Designing an antibody against a Butyrivibrio nucleotidyltransferase domain

The target is a Butyrivibrio protein containing a polymerase beta nucleotidyltransferase domain, and the sequence may represent just that domain.

Target sequence: MMIATKYSIKEIKDMVRSLVEKYSADGAVIFGSYARGDATEDSDIDVMIIGGQYFDPTDVFCIADELYDISGKQVDVYEEREIDRNSEFFRNILKDGVKV

Starting antibody Fv: VH: QVQLQQSGAELMKPGASVKISCKATGYTVTSYFMEWVKQRPGHGLEWIGEILPYSGRTHYNEKFKGKATFTADKSSNTAYMQLSSLTSEDSAVYYCARGGFSLFSGIAYWGQGTSVTVSS VL: DIKMTQSPSSMYASLGERVTITCKASQDISNLLNWFQQKPGKSPKTLIYRASNLADGVPSRFSGSGSGQDYSLTISSLEYEDMGIYYCLQNLQYPLTFGSGTKLEIK

Structure prediction before any mutation:
Amino acid sequence: MMIATKYSIKEIKDMVRSLVEKYSADGAVIFGSYARGDATEDSDIDVMIIGGQYFDPTDVFCIADELYDISGKQVDVYEEREIDRNSEFFRNILKDGVKV
Amino acid sequence: QVQLQQSGAELMKPGASVKISCKATGYTVTSYFMEWVKQRPGHGLEWIGEILPYSGRTHYNEKFKGKATFTADKSSNTAYMQLSSLTSEDSAVYYCARGGFSLFSGIAYWGQGTSVTVSS
Amino acid sequence: DIKMTQSPSSMYASLGERVTITCKASQDISNLLNWFQQKPGKSPKTLIYRASNLADGVPSRFSGSGSGQDYSLTISSLEYEDMGIYYCLQNLQYPLTFGSGTKLEIK
């Protein structure tokens, strides 16, 4: 039976923080339903990586795979530089996002 | 120590093109947006656009589309801006500047500037 | 485009004086604002990023504050080396846009 789990925002932050450190990113922002506080057992984990000087942008794929392995959830992982600053998507991340 | 060394001053005729170089030392140019900024005498600062050399992704201020073209050479750790079809309006000091560590950090380091003078 | 309105356009101040320069965005820029100093004959130098974070090597007499649309740069005690032109920049959305500058002159 597939595991349906709703994590707390603290649990999501802890998982993401460990990956930020592992991959030498400067930080991350959790967004989407977990950041808004309306997540369900079926909700994805949505993360924007603040990559910084030492971060390899292709590592978002590794972060996504590891976060999936840790959480059992579908994940969407973006690096901030790939996001269109003029999009409503970016504006919502800035408005609703929770800094890790 | 991060440094951005720009090519020297240029005196140009109308209609010509000029290519300004920006050589980075103290970091690898591929990992950061390189910003380009125009400053005319008495006219503050104006953002031209940026390039991320890792992917080649660019963003241009609409006012400079068709005027400015960005490239980068990873092997020489150098970014370039070409200005085409020069007019007297293009006479200015042009800066390269390194974007910050993230989208949230803005512009961190500036080159020394390149003066372009277009004879009328 | 987001318009950045700086004030004052120029000012005079004495050594040791507290100086405040303001920058108003035409819309909420979520603290994505830089401050730069350009001394006469020099390229700009980054002072502040993300509204309130002091860049490396910038003296602690400089500070940034504000939120939403309204931002300020403060020099707690003016020194002679602080003469120059100060610019703000929003980096929320493209195109990035600068304020028109504030010329700071010292008596």
């Amino acid at each position: 039976m597939m595991i349906a789990t709703k994590y707390s925002i603290k649990e999501i932050k802890d998982m993401v923080r460990s990956l930020v450190e592992k991959y030498s990113a400067d930080g991350a922002v959790i967004f989407g339903s977990y950041a808004r506080g309306d997540a369900t057992e079926d909700s994805d984990i949505d993360v924007m990586i603040i990559g910084g000087q030492y971060f390899d942008p292709t590592d978002v794929f590794c972060i996504a795979d590891e976060l999936y392995d840790i959480s059992g959830k579908q994940v969407d992982v973006y690096e901030e530089r790939e996001i269109d600053r003029n999009s409503e998507f970016f504006r919502n991340i800035l408005k609703d996002g929770v800094k890790v | 120590q991060v440094q951005l060394q720009q090519s020297g001053a240029e005196l140009m005729k109308p209609g010509a093109s000029v290519k300004i170089s920006c050589k980075a030392t103290g970091y690898t140019v591929t990992s950061y947006f390189m910003e380009w900024v125009k400053q005319r005498p008495g006219h503050g600062l104006e953002w031209i656009g940026e390039i991320l050399p890792y992917s080649g992704r660019t963003h241009y201020n609409e006012k400079f589309k068709g005027k400015a073209t960005f490239t980068a050479d990873k092997s020489s750790n150098t970014a370039y801006m070409q200005l085409s079809s020069l007019t007297s309006e293009d006479s200015a000091v042009y800066y390269c500047a390194r974007g910050g560590f993230s989208l949230f950090s803005g512009i961190a380091y500036w080159g020394q500037g390149t003066s372009v003078t277009v004879s009328s | 485009d987001i318009k950045m309105t700086q004030s004052p356009s120029s000012m005079y101040a004495s050594l040791g004086e507290r100086v405040t320069i303001t920058c108003k965005a035409s819309q909420d820029i979520s603290n994505l604002l830089n401050w730069f100093q350009q001394k006469p004959g020099k390229s700009p130098k980054t002072l502040i990023y993300r509204a309130s974070n002091l860049a490396d090597g910038v003296p602690s007499r400089f500070s940034g504050s504000g939120s939403g649309q309204d931002y300020s740069l403060t020099i707690s005690s003016l020194e002679y080396e602080d003469m120059g032109i100060y610019y703000c920049l929003q980096n929320l959305q493209y195109p990035l846009t600068f304020g028109s500058g504030t010329k700071l002159e010292i008596k």

The site spans helical residues Glu80, Arg81, Phe90 and Leu94, strand residues Met48 and Ile50, and loop residues Gln53, Arg85 and Asn86. Antibody residues carry H: or L: for heavy or light chain and are numbered sequentially along each chain; unprefixed residues are the target's. All structures and binding outcomes here are predicted, not measured. Each mutant is built on and compared with the reference, the best design so far.

1. H:S102N/L:L92F changes a CDR-H3 serine that touches Ile50 and hydrogen-bonds to Glu80, and a CDR-L3 leucine that grazes Arg85, Phe90 and Leu94. The model says this weakens the interface. No reliable pose emerges, so neither larger side chain can be singled out.

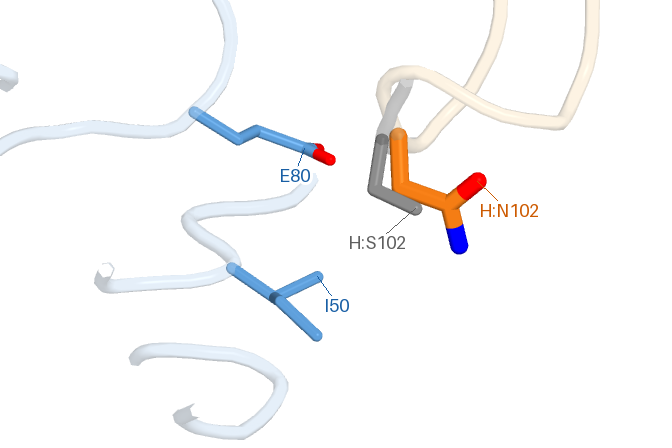
H:S102N beside Ile50 and Glu80, with the old side chain gray, the new one orange and target residues blue. Only one of the repeated predictions is pictured each time, with dashes for its possible hydrogen bonds; the text counts only contacts that most of the models share.

2. H:F33V/L:S30Y replaces a CDR-H1 phenylalanine lying against Arg81 and a CDR-L1 serine just reaching Leu94. Following these edits, the antibody is predicted to bind more weakly. Its placement is again uncertain, leaving no contacts to explain the result.

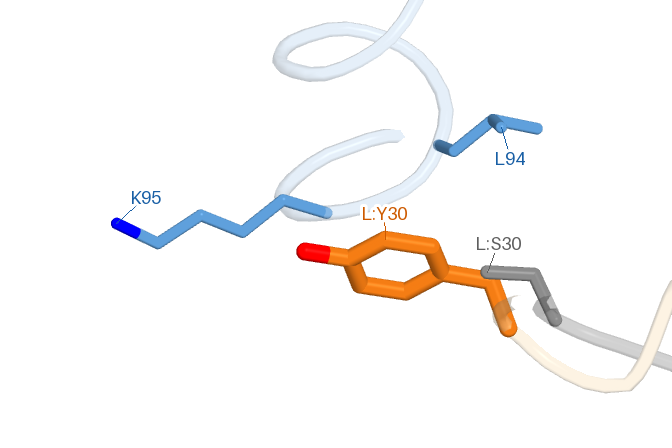
L:S30Y with Leu94 and Lys95.

3. L:S30F/L:L92Q revisits two light-chain residues that only skim the Leu94 area. With these edits introduced, predicted affinity rises sharply, and this mutant becomes the reference. L:Phe30 lies against Arg91, Leu94 and Lys95, while L:Gln92 meets Leu94. The ring probably suits the leucine and the nonpolar stems of the two basic residues, although the edits share the credit.

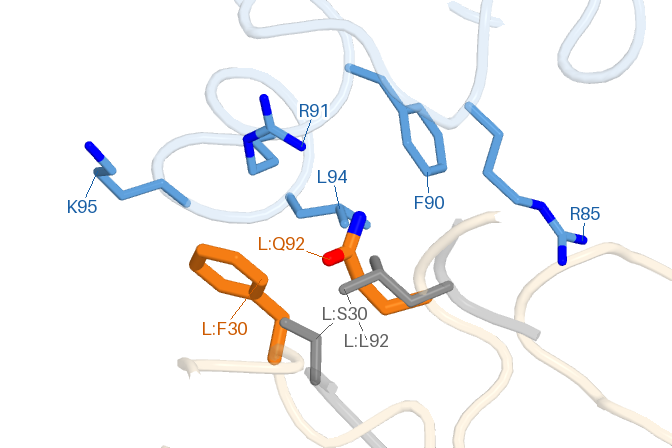
L:L92Q and L:S30F with Arg85, Phe90, Arg91, Leu94 and Lys95.

4. H:T28S/H:S31T/H:R57Y alters a threonine grazing Gln53, a serine hydrogen-bonded to Gln53 and Arg81, and a CDR-H2 arginine bonded to the Arg81 backbone. This variant is dropped, with poorer predicted binding. None of the new residues holds a steady contact. The lost hydrogen bonds likely outweigh the packing gained by H:Phe101 and H:Phe104.

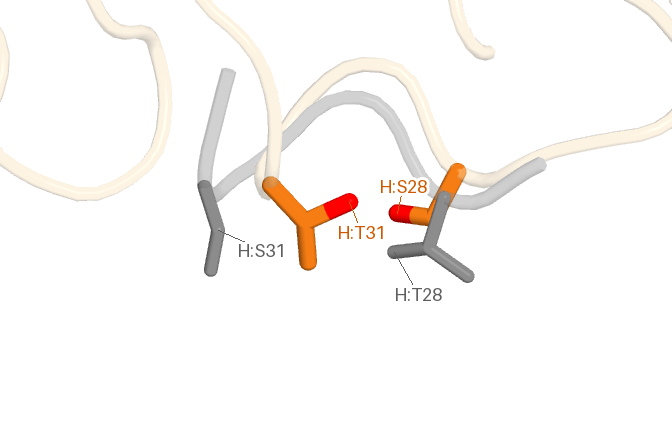
H:S31T and H:T28S, with the old binder laid onto the new pose and no target residue near enough to draw.

5. H:F101L/H:S102G shrinks two CDR-H3 residues that lightly touch Glu80 and its surroundings. On this prediction, binding would be weaker. H:Leu101 rests against Gly52 and H:Gly102 still brushes Glu80, but H:Tyr54 leaves Pro57. Glycine may make the loop too flexible.

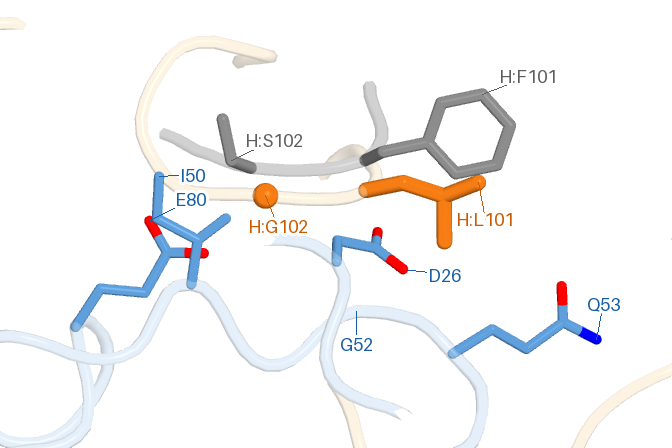
H:F101L and H:S102G with Asp26, Ile50, Gly52, Gln53 and Glu80.

6. H:T30S/H:F33L/L:L96R changes a threonine with no steady contact, the ring against Arg81, and a CDR-L3 leucine grazing Arg85. The model says the interface weakens. H:Ser30 and H:Leu33 make no lasting contact, and L:Arg96 sits close to Arg85. Repulsion between the arginines and lost packing at Arg81 are both plausible costs.

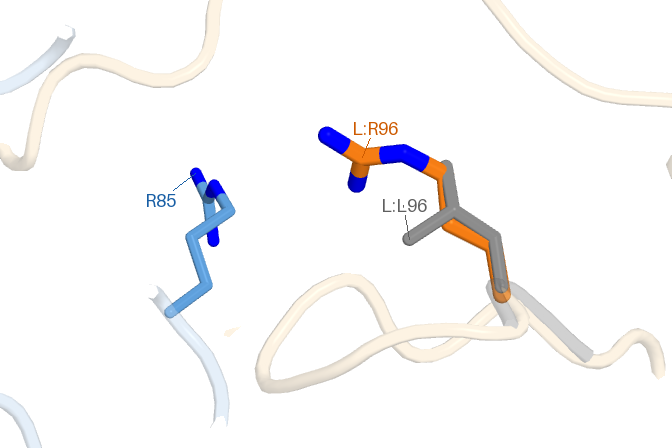
L:L96R with Arg85.

7. H:Y27H/L:L96R replaces a CDR-H1 tyrosine skimming Gln53 and the same leucine beside Arg85. Following these edits, modelled binding is weaker. H:His27 hydrogen-bonds to Gln53, but H:Phe33 loses Arg81 and H:Tyr54 loses Pro57. L:Arg96 again faces a like charge, strengthening the suspicion that a positive residue fits poorly here.

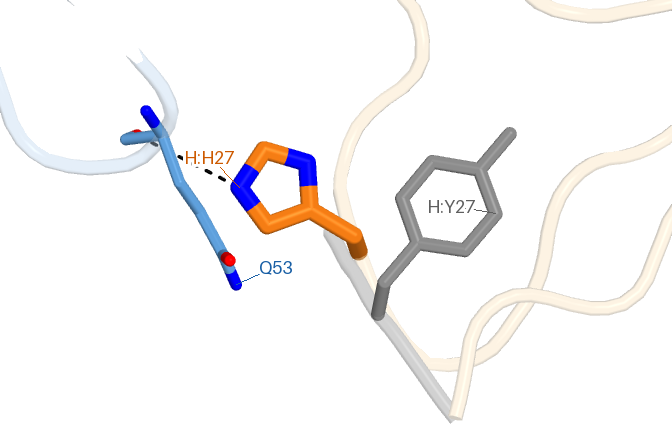
H:Y27H with Gln53.

8. H:Y27L/H:S102A removes two hydroxyl-bearing side chains, one in slight contact with Gln53, the other with Ile50 and Glu80. With these edits, predicted affinity falls. H:Leu27 settles against Gln53, while H:Ala102 has no steady partner. Closer contact with Gln53 apparently cannot carry the pair.

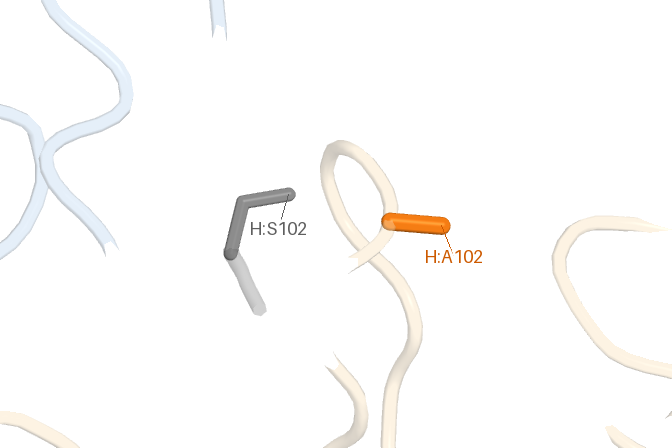
H:S102A, with the old binder laid onto the new pose and no target residue near enough to draw.

9. H:F33E/H:L103V changes the ring against Arg81 and a CDR-H3 leucine that contacts Glu80 and Arg85. This variant is predicted to bind better and becomes the reference. H:Val103 preserves the backbone hydrogen bond to Glu80 and nestles against Arg85 and Phe90. H:Glu33 only brushes Arg81 and Arg85, but its charge complements both. Either the valine's fit or that attraction could be responsible.

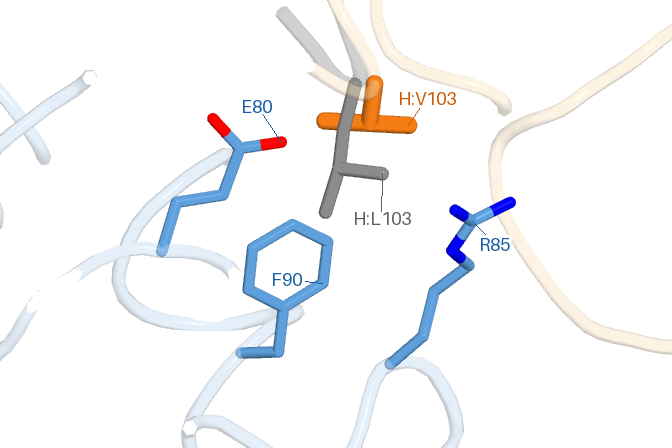
H:L103V with Glu80, Arg85 and Phe90.

10. H:S31T/H:S102A replaces one serine grazing Arg81 and another hydrogen-bonded to Glu80. On this prediction, binding would be much weaker. Both new residues bond to those partners through their backbones, and CDR-H1 gains contacts around Gln53. However, H:Phe101, H:Val103 and L:Gln92 lose packing against Gln53, Arg85 and Leu94, respectively, so small edits may have unsettled the wider interface.

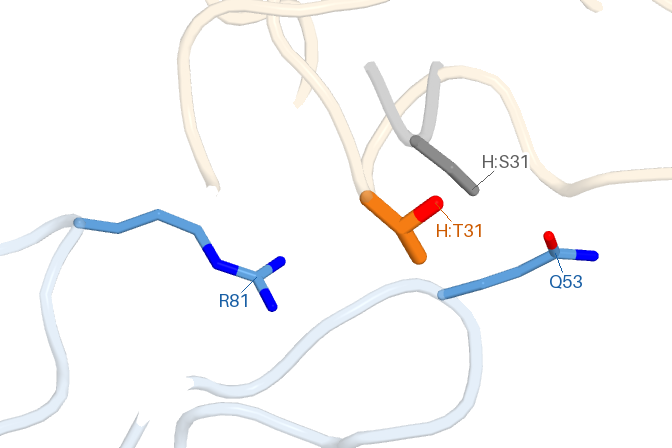
H:S31T with Gln53 and Arg81.

11. L:F30L/L:Q92L/L:Y94D changes the ring spanning Arg91, Leu94 and Lys95, the glutamine on Leu94, and a tyrosine against Arg85 and Asn86. The model says this greatly weakens the interface. No dependable pose remains. Removing two aromatic rings at once may strip away too much of the light chain's contact surface.

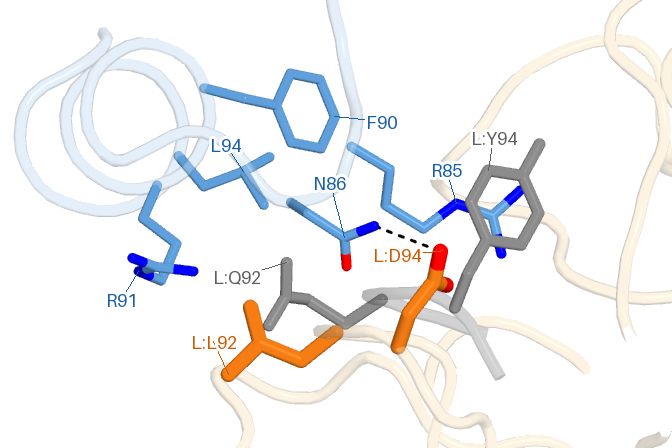
L:Y94D and L:Q92L with Arg85, Asn86, Phe90, Arg91 and Leu94.

12. H:S102E/L:D28S/L:Y94V alters the serine bonded to Glu80, an aspartate grazing Arg91, and the tyrosine against Arg85 and Asn86. Following these edits, predicted binding is far weaker. The pose shifts, H:Glu102 and L:Ser28 find no steady partners, and H:Val103 loses its bond to Glu80. L:Val94 retains the backbone bond to Asn86 without the tyrosine's packing, suggesting that the ring matters.

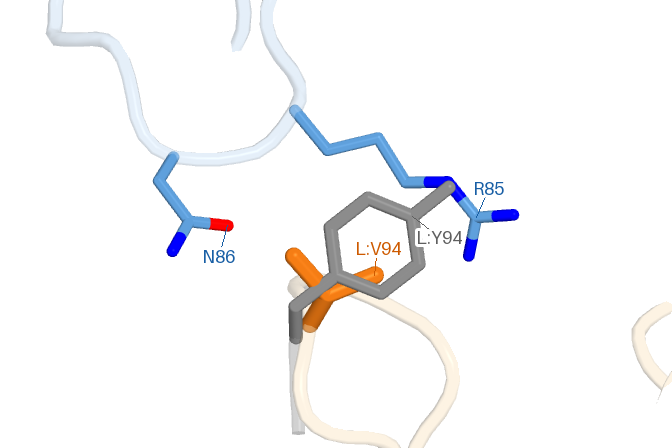
L:Y94V with Arg85 and Asn86.

13. H:F101H/H:S102L/L:N91T changes the ring on Gly52 and Gln53, the serine bonded to Glu80, and an asparagine whose backbone bonds to Arg85. With these edits, computed affinity falls steeply. H:His101 hydrogen-bonds to Asp26 and Glu80, H:Leu102 meets Arg85, and L:Thr91 keeps the backbone bond. Yet H:Val103 loses Arg85, H:Phe104 loses Leu94 and L:Gln93 loses Asn86, so the new contacts seem to displace more useful ones.

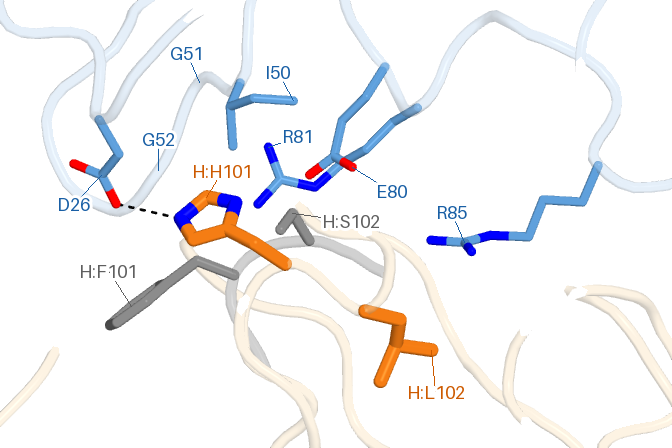
H:F101H and H:S102L with Asp26, Ile50, Glu80, Arg81 and Arg85.

14. H:S102D/L:L96F replaces the serine bonded to Glu80 and the leucine grazing Arg85. This variant is set aside, as it is expected to bind worse. L:Phe96 lies against Arg85, and H:Val103 gains a backbone bond to that arginine. H:Asp102 touches Ile50 without the Glu80 bond, and H:Phe101 leaves Gly52 and Gln53. Those losses may outweigh the gains.

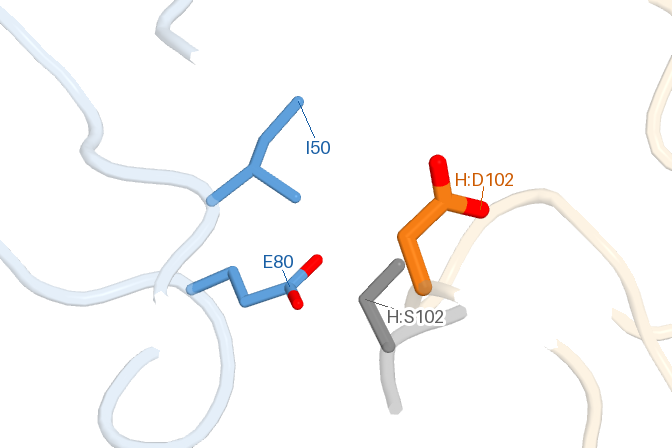
H:S102D with Ile50 and Glu80.

15. H:F101M/L:L96F changes the ring on Gly52 and Gln53, together with the leucine beside Arg85. On this prediction, binding would be about the same, and the reference stands. H:Met101 keeps only Gly52, while L:Phe96 again meets Arg85. A small loss and a small gain may cancel.

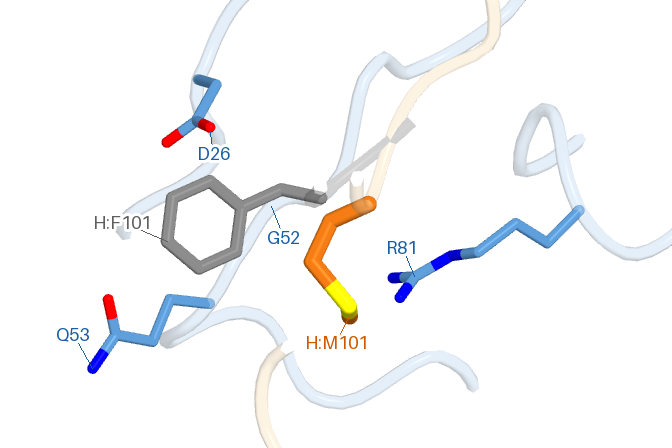
H:F101M with Asp26, Gly52, Gln53 and Arg81.

16. H:F101M/H:S102D/L:L96F combines edits to the residues touching Gly52 and Gln53, Glu80, and Arg85. The model says this strengthens the interface, making it the reference. H:Met101 and H:Asp102 make only glancing contacts, but L:Phe96 meets Arg85, H:Val103 trades packing for a backbone bond there, and L:Leu32 and L:Gln92 reach Phe90 and Arg91. Mutants 14 and 15 each lack one of the heavy-chain edits, so the two appear to help jointly. Perhaps flexible methionine lets the loop accommodate aspartate.

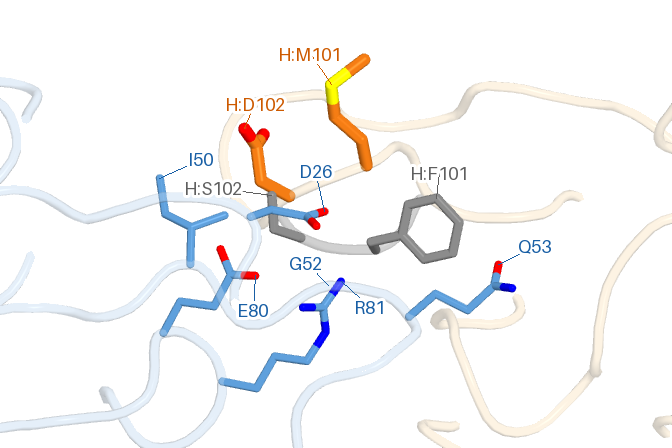
H:F101M and H:S102D with Asp26, Ile50, Gly52, Gln53, Glu80 and Arg81.

17. H:E33L/L:F30S/L:Q92L replaces the glutamate now salt-bridged to Arg81, the ring across Arg91, Leu94 and Lys95, and the glutamine on Arg91. Following these edits, the antibody is predicted to bind much more weakly. L:Leu92 still contacts Arg91, but H:Leu33 and L:Ser30 merely skim Arg81 and Leu94. Losing the salt bridge and the aromatic packing is the likely cause, and H:Asp102 also ends up near the like-charged Glu80.

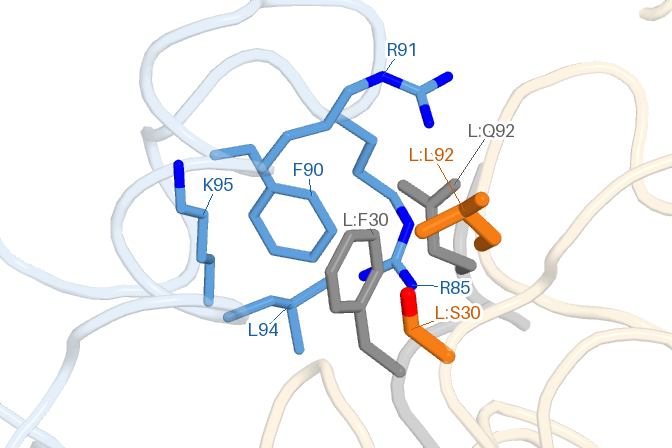
L:Q92L and L:F30S with Arg85, Phe90, Arg91, Leu94 and Lys95.

The best design is mutant 16, which carries H:F33E/H:F101M/H:S102D/H:L103V and L:S30F/L:L92Q/L:L96F. Its interface is confidently modelled, and its predicted binding is far better than that of the starting antibody.

Final sequence: VH: QVQLQQSGAELMKPGASVKISCKATGYTVTSYEMEWVKQRPGHGLEWIGEILPYSGRTHYNEKFKGKATFTADKSSNTAYMQLSSLTSEDSAVYYCARGGMDVFSGIAYWGQGTSVTVSS VL: DIKMTQSPSSMYASLGERVTITCKASQDIFNLLNWFQQKPGKSPKTLIYRASNLADGVPSRFSGSGSGQDYSLTISSLEYEDMGIYYCLQNQQYPFTFGSGTKLEIK

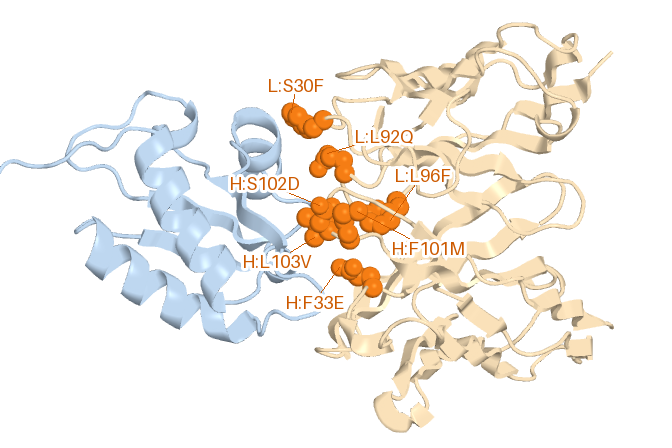
The final complex, with the target pale blue, the binder pale orange and side chains that differ from the start as orange spheres.

The predictions favor aromatic side chains against this target's exposed basic and nonpolar residues: L:Phe30 across Arg91, Leu94 and Lys95, and L:Tyr94 and L:Phe96 against Arg85. They also favor an acid at H:33 to pair with Arg81, and glutamine at L:92 beside Arg91. In CDR-H3, compact H:Val103 fits against Glu80 and Phe90, while H:Phe104 covers Val29, Met48 and Leu94. Backbone hydrogen bonds from H:Val103, L:Asn91 and L:Tyr94 hold Glu80, Arg85 and Asn86.

The predictions argue against a positive charge at L:96, against giving up the rings at L:30 and L:94, and against trading established packing for extra bonds around Gln53 or Asp26. At H:102 they favor serine, or aspartate when accompanied by H:Met101 and L:Phe96. Because every mutant carries several edits, these preferences are best supported as combinations.